Scientist: The surface this nanobody covers on arabinose 5-phosphate isomerase KdsD is made of short helices and neighboring loops.

The target sequence is MLVQQILKSKGNDGVITIKPGTRVSEAAQILAERRIGGLVVSSDGETAEGILSERDIVRSLAVRGANCMQETVDEMMTRNPVCCTRQDSSDAVLTRMTDGRFRHMPVVEDGKLVGIVTIGDVVKARLQELAMEKSALEGMIMGH

The starting nanobody is EVQLVESGGGLVQAGGSLRLSCVASGITISNRNIAWYRQPPGNERDWVATIIPERTSYADSVKGRFTVSRDNAKNTLYLQMNSLEPEDTATYYCWDHEEEIWGQGTLVTVSS

Folding the sequences together gives this model.
């Protein structure tokens, strides 16, 4: 399954971005309200400058203490995130996320941000593929 | 291997100045979020300052007295500490956000 198909199944709602200088508290509110695990940090909505995740916030609180909440999203974010394209396979993306220990990849085409995929999105796509393969195999066996 | 090594700590009189260094290896500091923290004796670590490519930020207790800078050629982060007070006595650490590592720390003691 291609990243393009994963994005299409998510409803093509666009990418939720947040501007540098925004308080981490505001980002946390957006993450909770939208029920999403990560935001793309972008000054223009087209460049993936960083990723700020719920995991980043929790890790910062645990390691650095509550004073880290005085930071802005661009002070806390993971800079220069690993990106993929619409033509990348879900298996390749999953391998990169697992090897690199990250859970969010911006999708970039011709230097422009077009979406985001999460490890949950990729796992869901893999489970759907396996379910379809199982059903097809069962149909072949039962067709007698 | 990624390492951060702090140095420049020592004993200083109140009102004095000291410059700490954090030398990085295995990473390039020019485009990274790096912070200074300090741990007073018997207390938790407190945030002191953060540097990102665009700007620096400081805890209220050190604003106007401390300055963070970086020397990209030496791959080194500096903390210039002026007008030191006994309350600044602590072990000072640098922290790299991306690798999630601390340095070993350097002890600063400010006598009255």
């Amino acid at each position: 399954m291609l990243v393009q198909q994963i994005l299409k199944s998510k409803g093509n709602d666009g990418v939720i971005t947040i501007k540098p200088g925004t308080r981490v508290s505001e980002a946390a509110q957006i993450l909770a309200e939208r029920r999403i695990g990560g935001l793309v940090v972008s000054s223009d909505g087209e460049t993936a400058e960083g990723i700020l995740s719920e995991r980043d916030i929790v890790r910062s609180l645990a390691v650095r203490g509550a004073n880290c909440m005085q930071e802005t999203v661009d002070e806390m974010m993971t800079r220069n995130p690993v990106c993929c394209t619409r033509q990348d396979s879900s298996d390749a993306v999953l391998t990169r996320m697992t090897d690199g220990r990250f859970r969010h990849m911006p999708v970039v085409e011709d230097g422009k941000l077009v979406g985001i995929v999460t490890i949950g999105d990729v796992v869901k796509a893999r489970l759907q593929e396996l379910a379809m393969e199982k059903s097809a195999l069962e149909g072949m066996i039962m067709g007698h | 291997e990624v390492q951060l090594v702090e140095s420049g700590g020592g004993l200083v009189q109140a009102g004095g100045s000291l410059r700490l260094s954090c030398v990085a290896s295995g990473i390039t500091i020019s485009n990274r979020n790096i912070a200074w923290y300090r741990q007073p004796p018997g207390n938790e670590r407190d945030w002191v300052a953060t540097i990102i490519p665009e700007r620096t930020s400081y805890a209220d207790s050190v604003k106007g007295r401390f300055t963070v800078s970086r020397d990209n050629a030496k791959n080194t982060l500096y903390l210039q500490m002026n007008s030191l007070e006994p309350e600044d006595t602590a072990t000072y650490y640098c922290w790299d956000h991306e690798e999630e590592i601390w340095g070993q720390g350097t002890l600063v003691t400010v006598s009255s």

How should I read the results?

Colleague: Structures and binding effects alike are computed estimates, with no experimental test behind them. Numbering runs sequentially along each chain, without an antibody scheme. Every mutation is in the nanobody, and each variant is compared with the current lead, initially the starting design.

Scientist: Asn33 in CDR1 hydrogen-bonds to target Arg79 and the backbone of Asp74 and Glu75. How does the Asn33→Lys variant bind?

Colleague: More weakly than the lead, by prediction. No reliable pose emerges, though a long, positive side chain may sit poorly beside target Arg79.

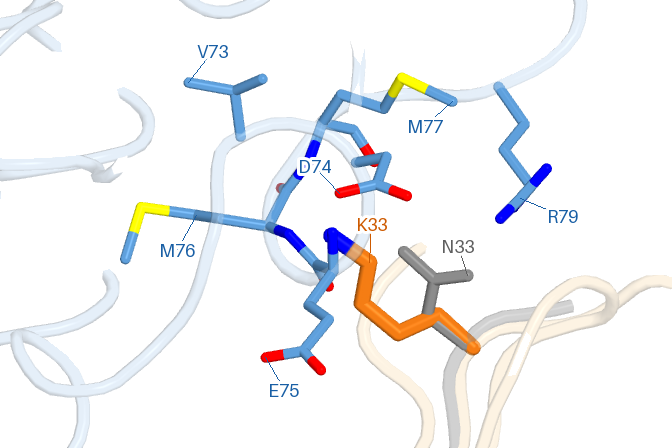
Asn33→Lys overlaid on the earlier pose near target Asp74, Glu75 and Arg79, with the old side chain gray, the new one orange and target residues blue. In every panel, a dashed line is a polar contact in that particular model; the text follows the consensus of the predictions, so the two can differ.

Scientist: Ile52 in CDR2 rests against target Asp74 and Glu75. Is Ile52→Met deleterious?

Colleague: No, it is predicted to be advantageous, and becomes the current lead. Methionine touches the same residues, perhaps fitting more easily because it is flexible and unbranched. Elsewhere, binder Arg45 gains a backbone hydrogen bond to target Asn67, and binder Asp60 a salt bridge to target Arg23. Binder Arg55 and Trp102 lose contacts with target Thr72 and Val63, respectively.

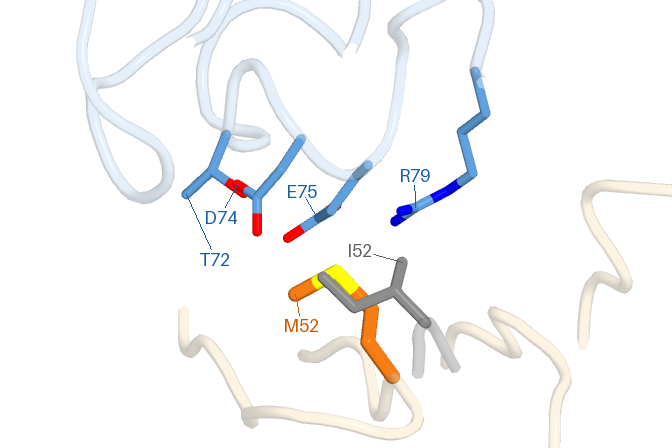
Ile52→Met beside target Asp74 and Glu75.

Scientist: Glu100 in CDR3 forms a salt bridge with target Arg59. What does Glu100→Tyr do?

Colleague: It sharply erodes predicted binding. The model finds no dependable pose, plausibly because neutral tyrosine cannot replace the charge pairing.

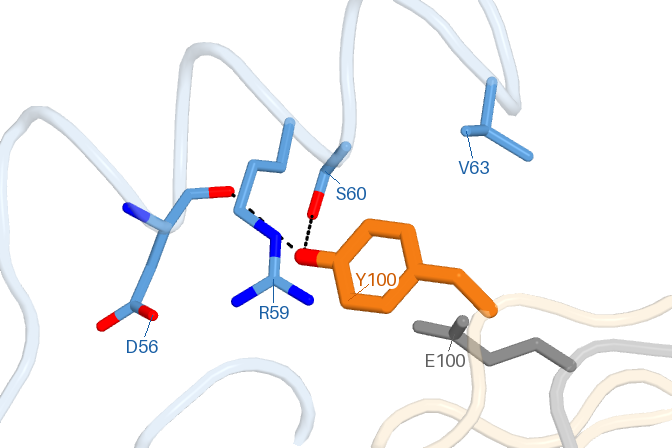
Glu100→Tyr near target Arg59 and Val63.

Scientist: Ala59 in the binder's CDR2 has no consistent target contact. Should I expect Ala59→Gly to change binding?

Colleague: Yes, for the better in the predictions, so the lead now carries Ile52→Met/Ala59→Gly. Glycine makes no consistent contact either, and binder Asp46 loses a hydrogen bond to target Asn67. The contacts don't explain the gain.

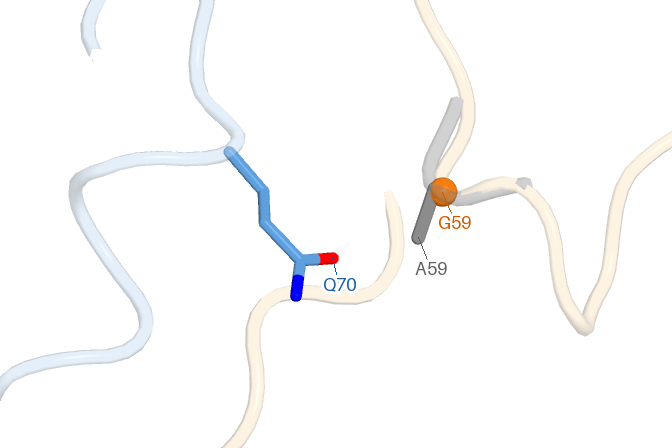
Ala59→Gly near target Gln70.

Scientist: In this lead, Asn33 only grazes target Asp74, Glu75 and Arg79. Does Asn33→Ser make the binder less effective?

Colleague: Yes, less effective as modelled. Serine brushes only target Glu75, while binder Asp46 gains contact with target Asn67. The shorter side chain may lack asparagine's reach.

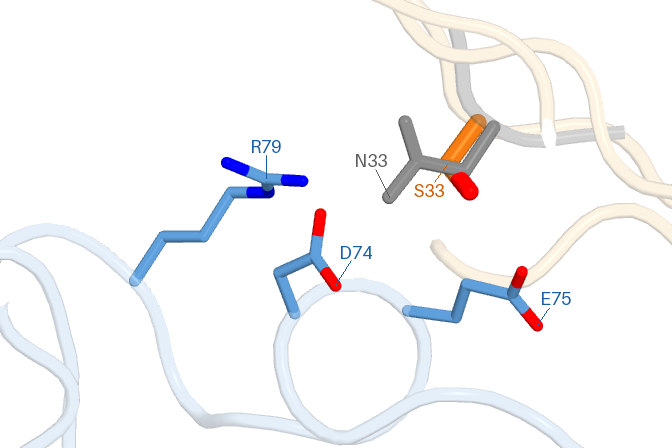
Asn33→Ser near target Asp74, Glu75 and Arg79.

Scientist: Does replacing that lightly touching asparagine through Asn33→Lys, now in this lead, destabilize the association?

Colleague: Yes, the computed association is less stable. Lysine lies against target Glu75 and hydrogen-bonds to its backbone, but brings positive charge close to target Arg79. Binder His97 also loses its bond to that backbone. Asparagine seems to offer useful reach without repulsion.

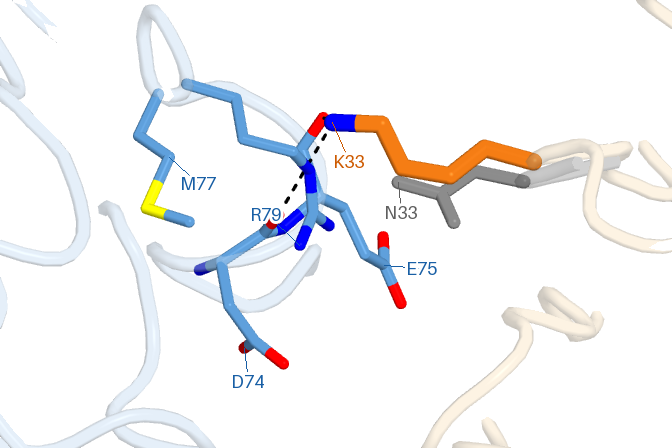
Asn33→Lys near target Glu75 and Arg79.

Scientist: His97 in CDR3 leans on target Glu75 and hydrogen-bonds to its backbone. How does His97→Asn compare?

Colleague: It is predicted to bind much more weakly, and has no trustworthy pose. Asparagine can donate hydrogen bonds, but may lack the ring's reach and packing surface.

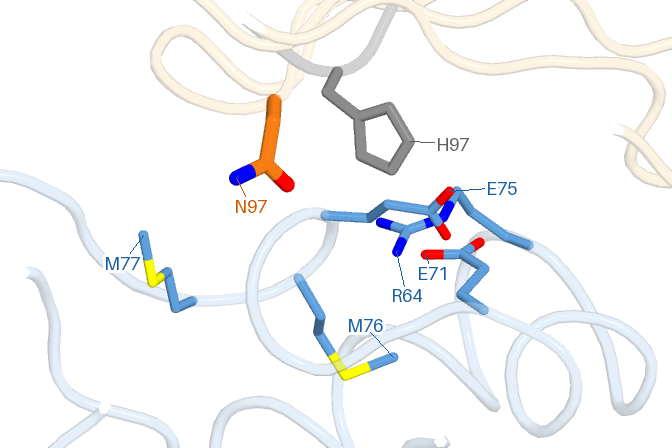
His97→Asn near target Glu75 and Met76.

Scientist: Arg55 in CDR2 makes a salt bridge to target Asp74. Is Arg55→Lys harmful?

Colleague: Yes, severely so in the predictions. Lysine keeps the bridge, and binder Lys63 comes near the similarly charged target Arg23. These contacts hardly explain so large a drop, but arginine's broad, flat guanidinium group may hold the carboxylate better.

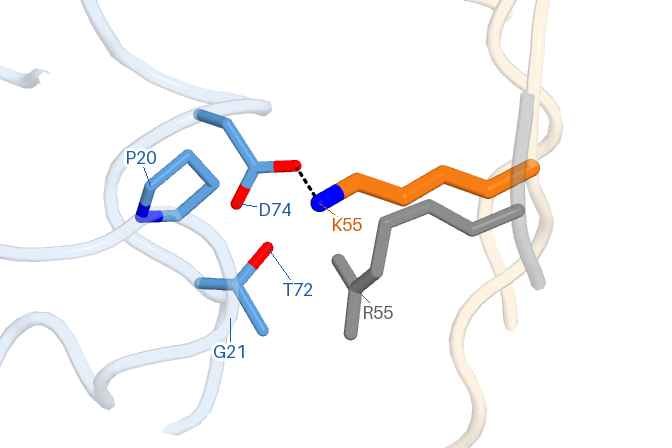
Arg55→Lys near target Pro20, Thr72 and Asp74.

Scientist: And how does Arg55→Ala, at that same bridge to target Asp74, change binding?

Colleague: Predicted binding falls steeply, with no reliable pose. Alanine offers neither charge nor reach, and the lysine variant suggests that charge alone is insufficient.

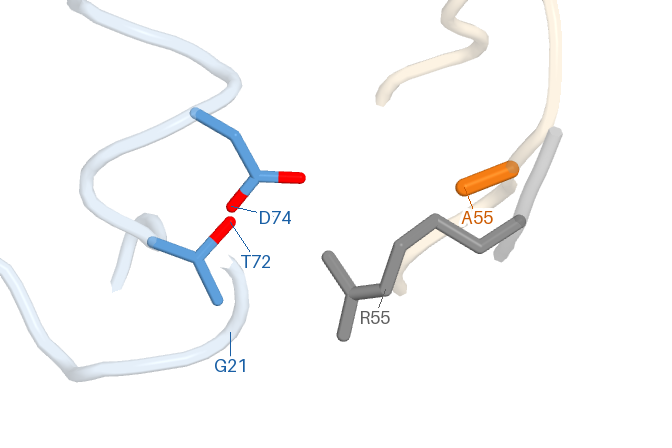
Arg55→Ala near target Thr72 and Asp74.

Scientist: Back to Glu100, paired with target Arg59. Should Glu100→Asp leave binding intact?

Colleague: No, expect a large change for the worse. The model cannot place this variant confidently. Aspartate keeps the charge but is one carbon shorter, so it may fall short of the arginine.

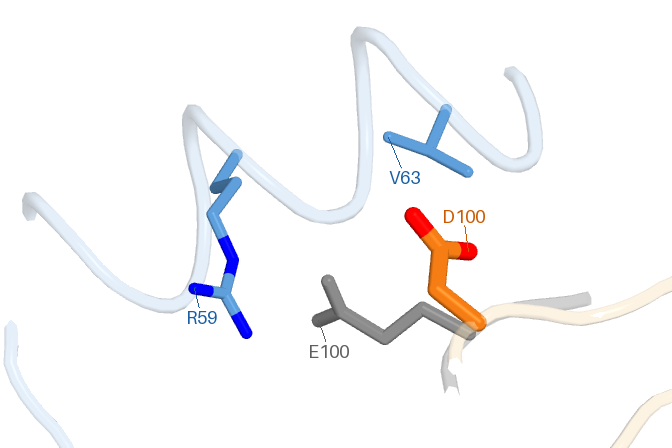
Glu100→Asp overlaid on the earlier pose near target Arg59 and Val63.

Scientist: His97 contacts target Glu75 and its backbone. Does His97→Arg make the binder less effective?

Colleague: Yes, according to the predictions. Arginine hydrogen-bonds to the backbone of target Glu75, Met76 and Met77, and rests against Met76 instead of Glu75. The added bonds bring no net benefit, perhaps because histidine's compact ring fits better.

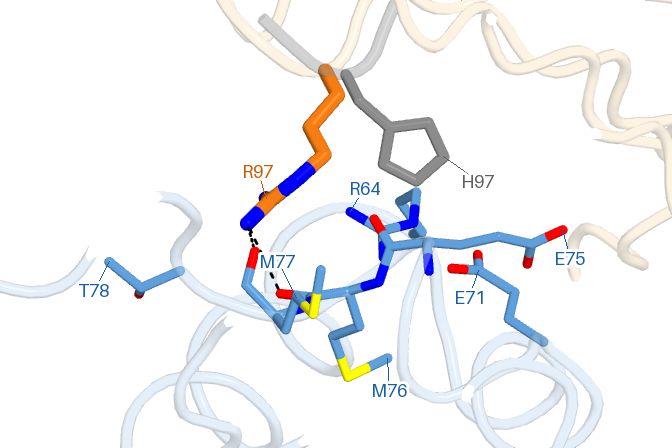
His97→Arg near target Glu75, Met76 and Met77.

Scientist: Tyr58 in CDR2 uses its backbone to hydrogen-bond to target Arg23. Does Tyr58→Lys destabilize the complex?

Colleague: Yes, the modelled complex is far less stable. The bond disappears and lysine makes only glancing contact with target Arg23. Tyrosine may help position the backbone.

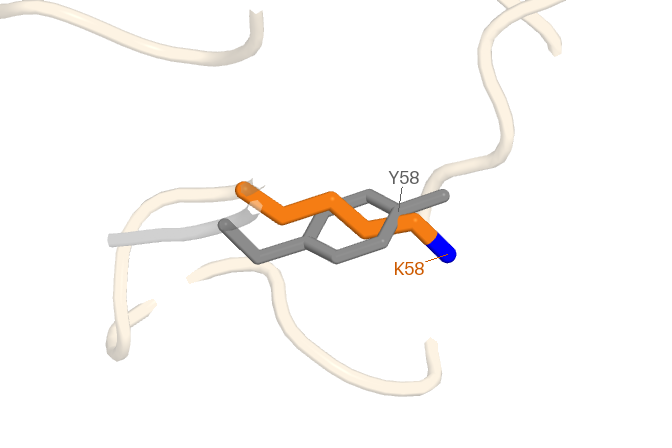
Tyr58→Lys, with no target residue close enough to be drawn.

Scientist: With Gly59 in the lead, Glu100 still pairs with target Arg59. How does Glu100→Tyr bind in this background?

Colleague: More weakly than the lead, by prediction. The ring lies against target Arg59 and Val63, but that packing apparently cannot make up for the salt bridge.

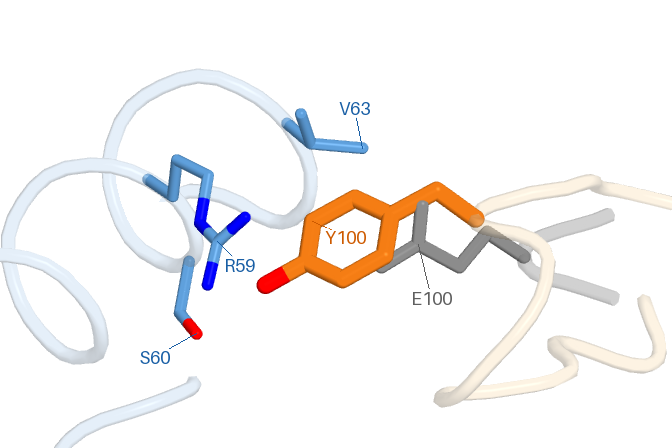
Glu100→Tyr near target Arg59, Ser60 and Val63.

Scientist: Is Tyr58→Ile deleterious, at the position whose backbone bonds to target Arg23?

Colleague: Yes, it is predicted to be. Isoleucine also loses the bond and scarcely reaches the arginine. Since it is uncharged, lysine's charge is probably not the whole problem at this position.

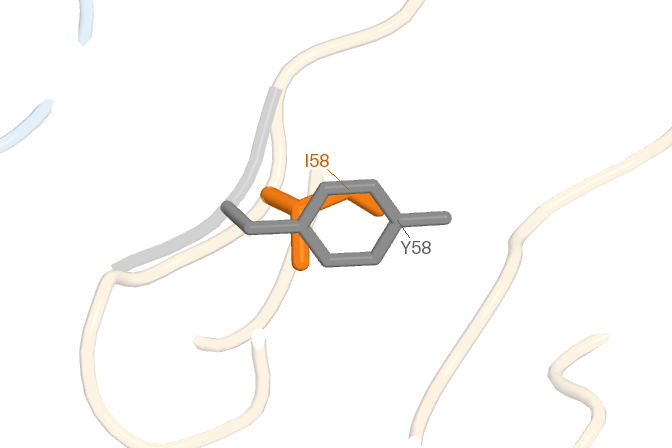
Tyr58→Ile, with no target residue near enough to show.

Scientist: Thr50 in CDR2 sits against target Glu75 and hydrogen-bonds to it. What does Thr50→Ile do?

Colleague: It greatly weakens computed binding, leaving no dependable pose. Isoleucine's larger, greasy side chain may crowd the glutamate.

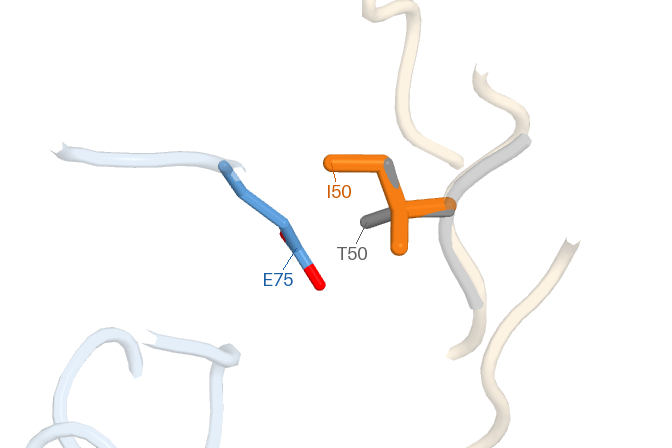
Thr50→Ile overlaid on the earlier pose beside target Glu75.

Scientist: Should I expect Thr50→Ala to change binding, given the same threonine contacts with target Glu75?

Colleague: Yes, for the better in the predictions, and it joins the lead. Alanine still touches target Glu75 without hydrogen-bonding to it. Binder Ser57 also loses its bond to that glutamate, while binder His97 switches from its backbone to its side chain. Binder Pro53 and Arg55 gain packing against target Arg79 and Pro20, respectively. Taken with isoleucine, this suggests that room matters more here than the hydroxyl.

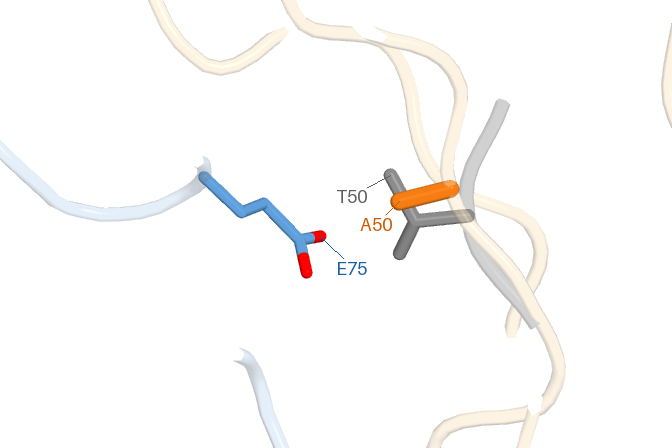
Thr50→Ala beside target Glu75.

Scientist: Ser57 in CDR2 now just brushes target Thr72 and Glu75. Does Ser57→Tyr make the binder less effective?

Colleague: Yes, much less effective by prediction, and no pose is convincing. There may be no space for an aromatic ring.

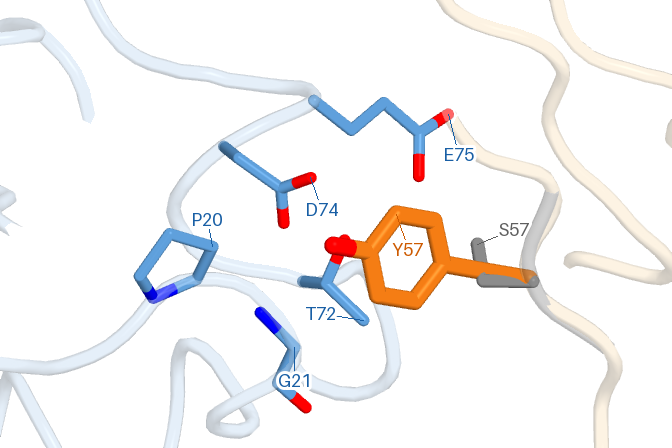
Ser57→Tyr near target Thr72, Asp74 and Glu75.

Scientist: Does Ser57→Leu, at that same light contact with target Thr72 and Glu75, destabilize the association?

Colleague: Yes, the predicted association is far less stable, again without a reliable pose. Both replacements add bulk, so this position probably needs to stay small.

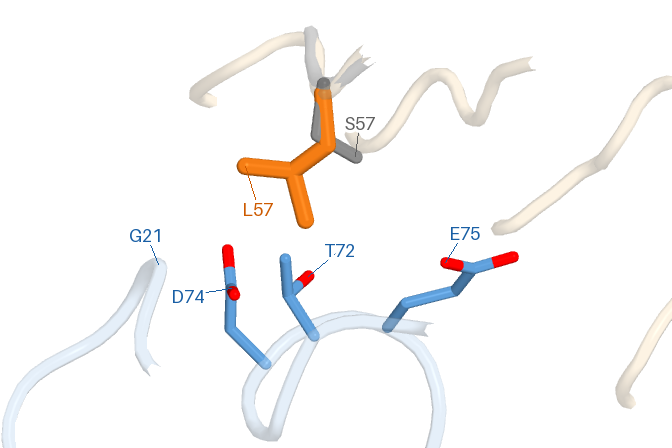
Ser57→Leu near target Thr72, Asp74 and Glu75.

Scientist: Which design comes out best overall?

Colleague: Thr50→Ala/Ile52→Met/Ala59→Gly, which has a confidently modelled interface and is predicted to bind far better than the start.

Its sequence is EVQLVESGGGLVQAGGSLRLSCVASGITISNRNIAWYRQPPGNERDWVAAIMPERTSYGDSVKGRFTVSRDNAKNTLYLQMNSLEPEDTATYYCWDHEEEIWGQGTLVTVSS

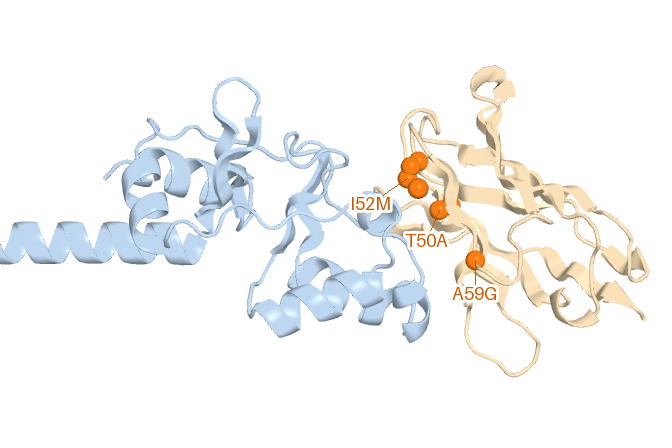
The whole final complex, with the target pale blue, the binder pale orange and side chains that differ from the start as orange spheres.

Scientist: So what does this target want from a binder?

Colleague: The predictions favor two salt bridges with particular side chains: binder Arg55 to target Asp74, and binder Glu100 to target Arg59. Even replacements that keep the charge fare much worse.

Around target Asp74 and Glu75, they favor a neutral Asn33, the ring of His97, a flexible Met52 and small residues at binder positions 50 and 57. They also favor Tyr58, whose backbone bonds to target Arg23, and Gly59, for unclear reasons.

Binder Tyr37, Trp95 and Trp102 cover target Arg64, and binder Trp47 spans target Arg23, Gln70, Glu71 and Glu75, though no variant tests these aromatics. The predictions argue against bulk at binder positions 50 and 57, positive charge beside target Arg79, and trading a salt bridge for packing.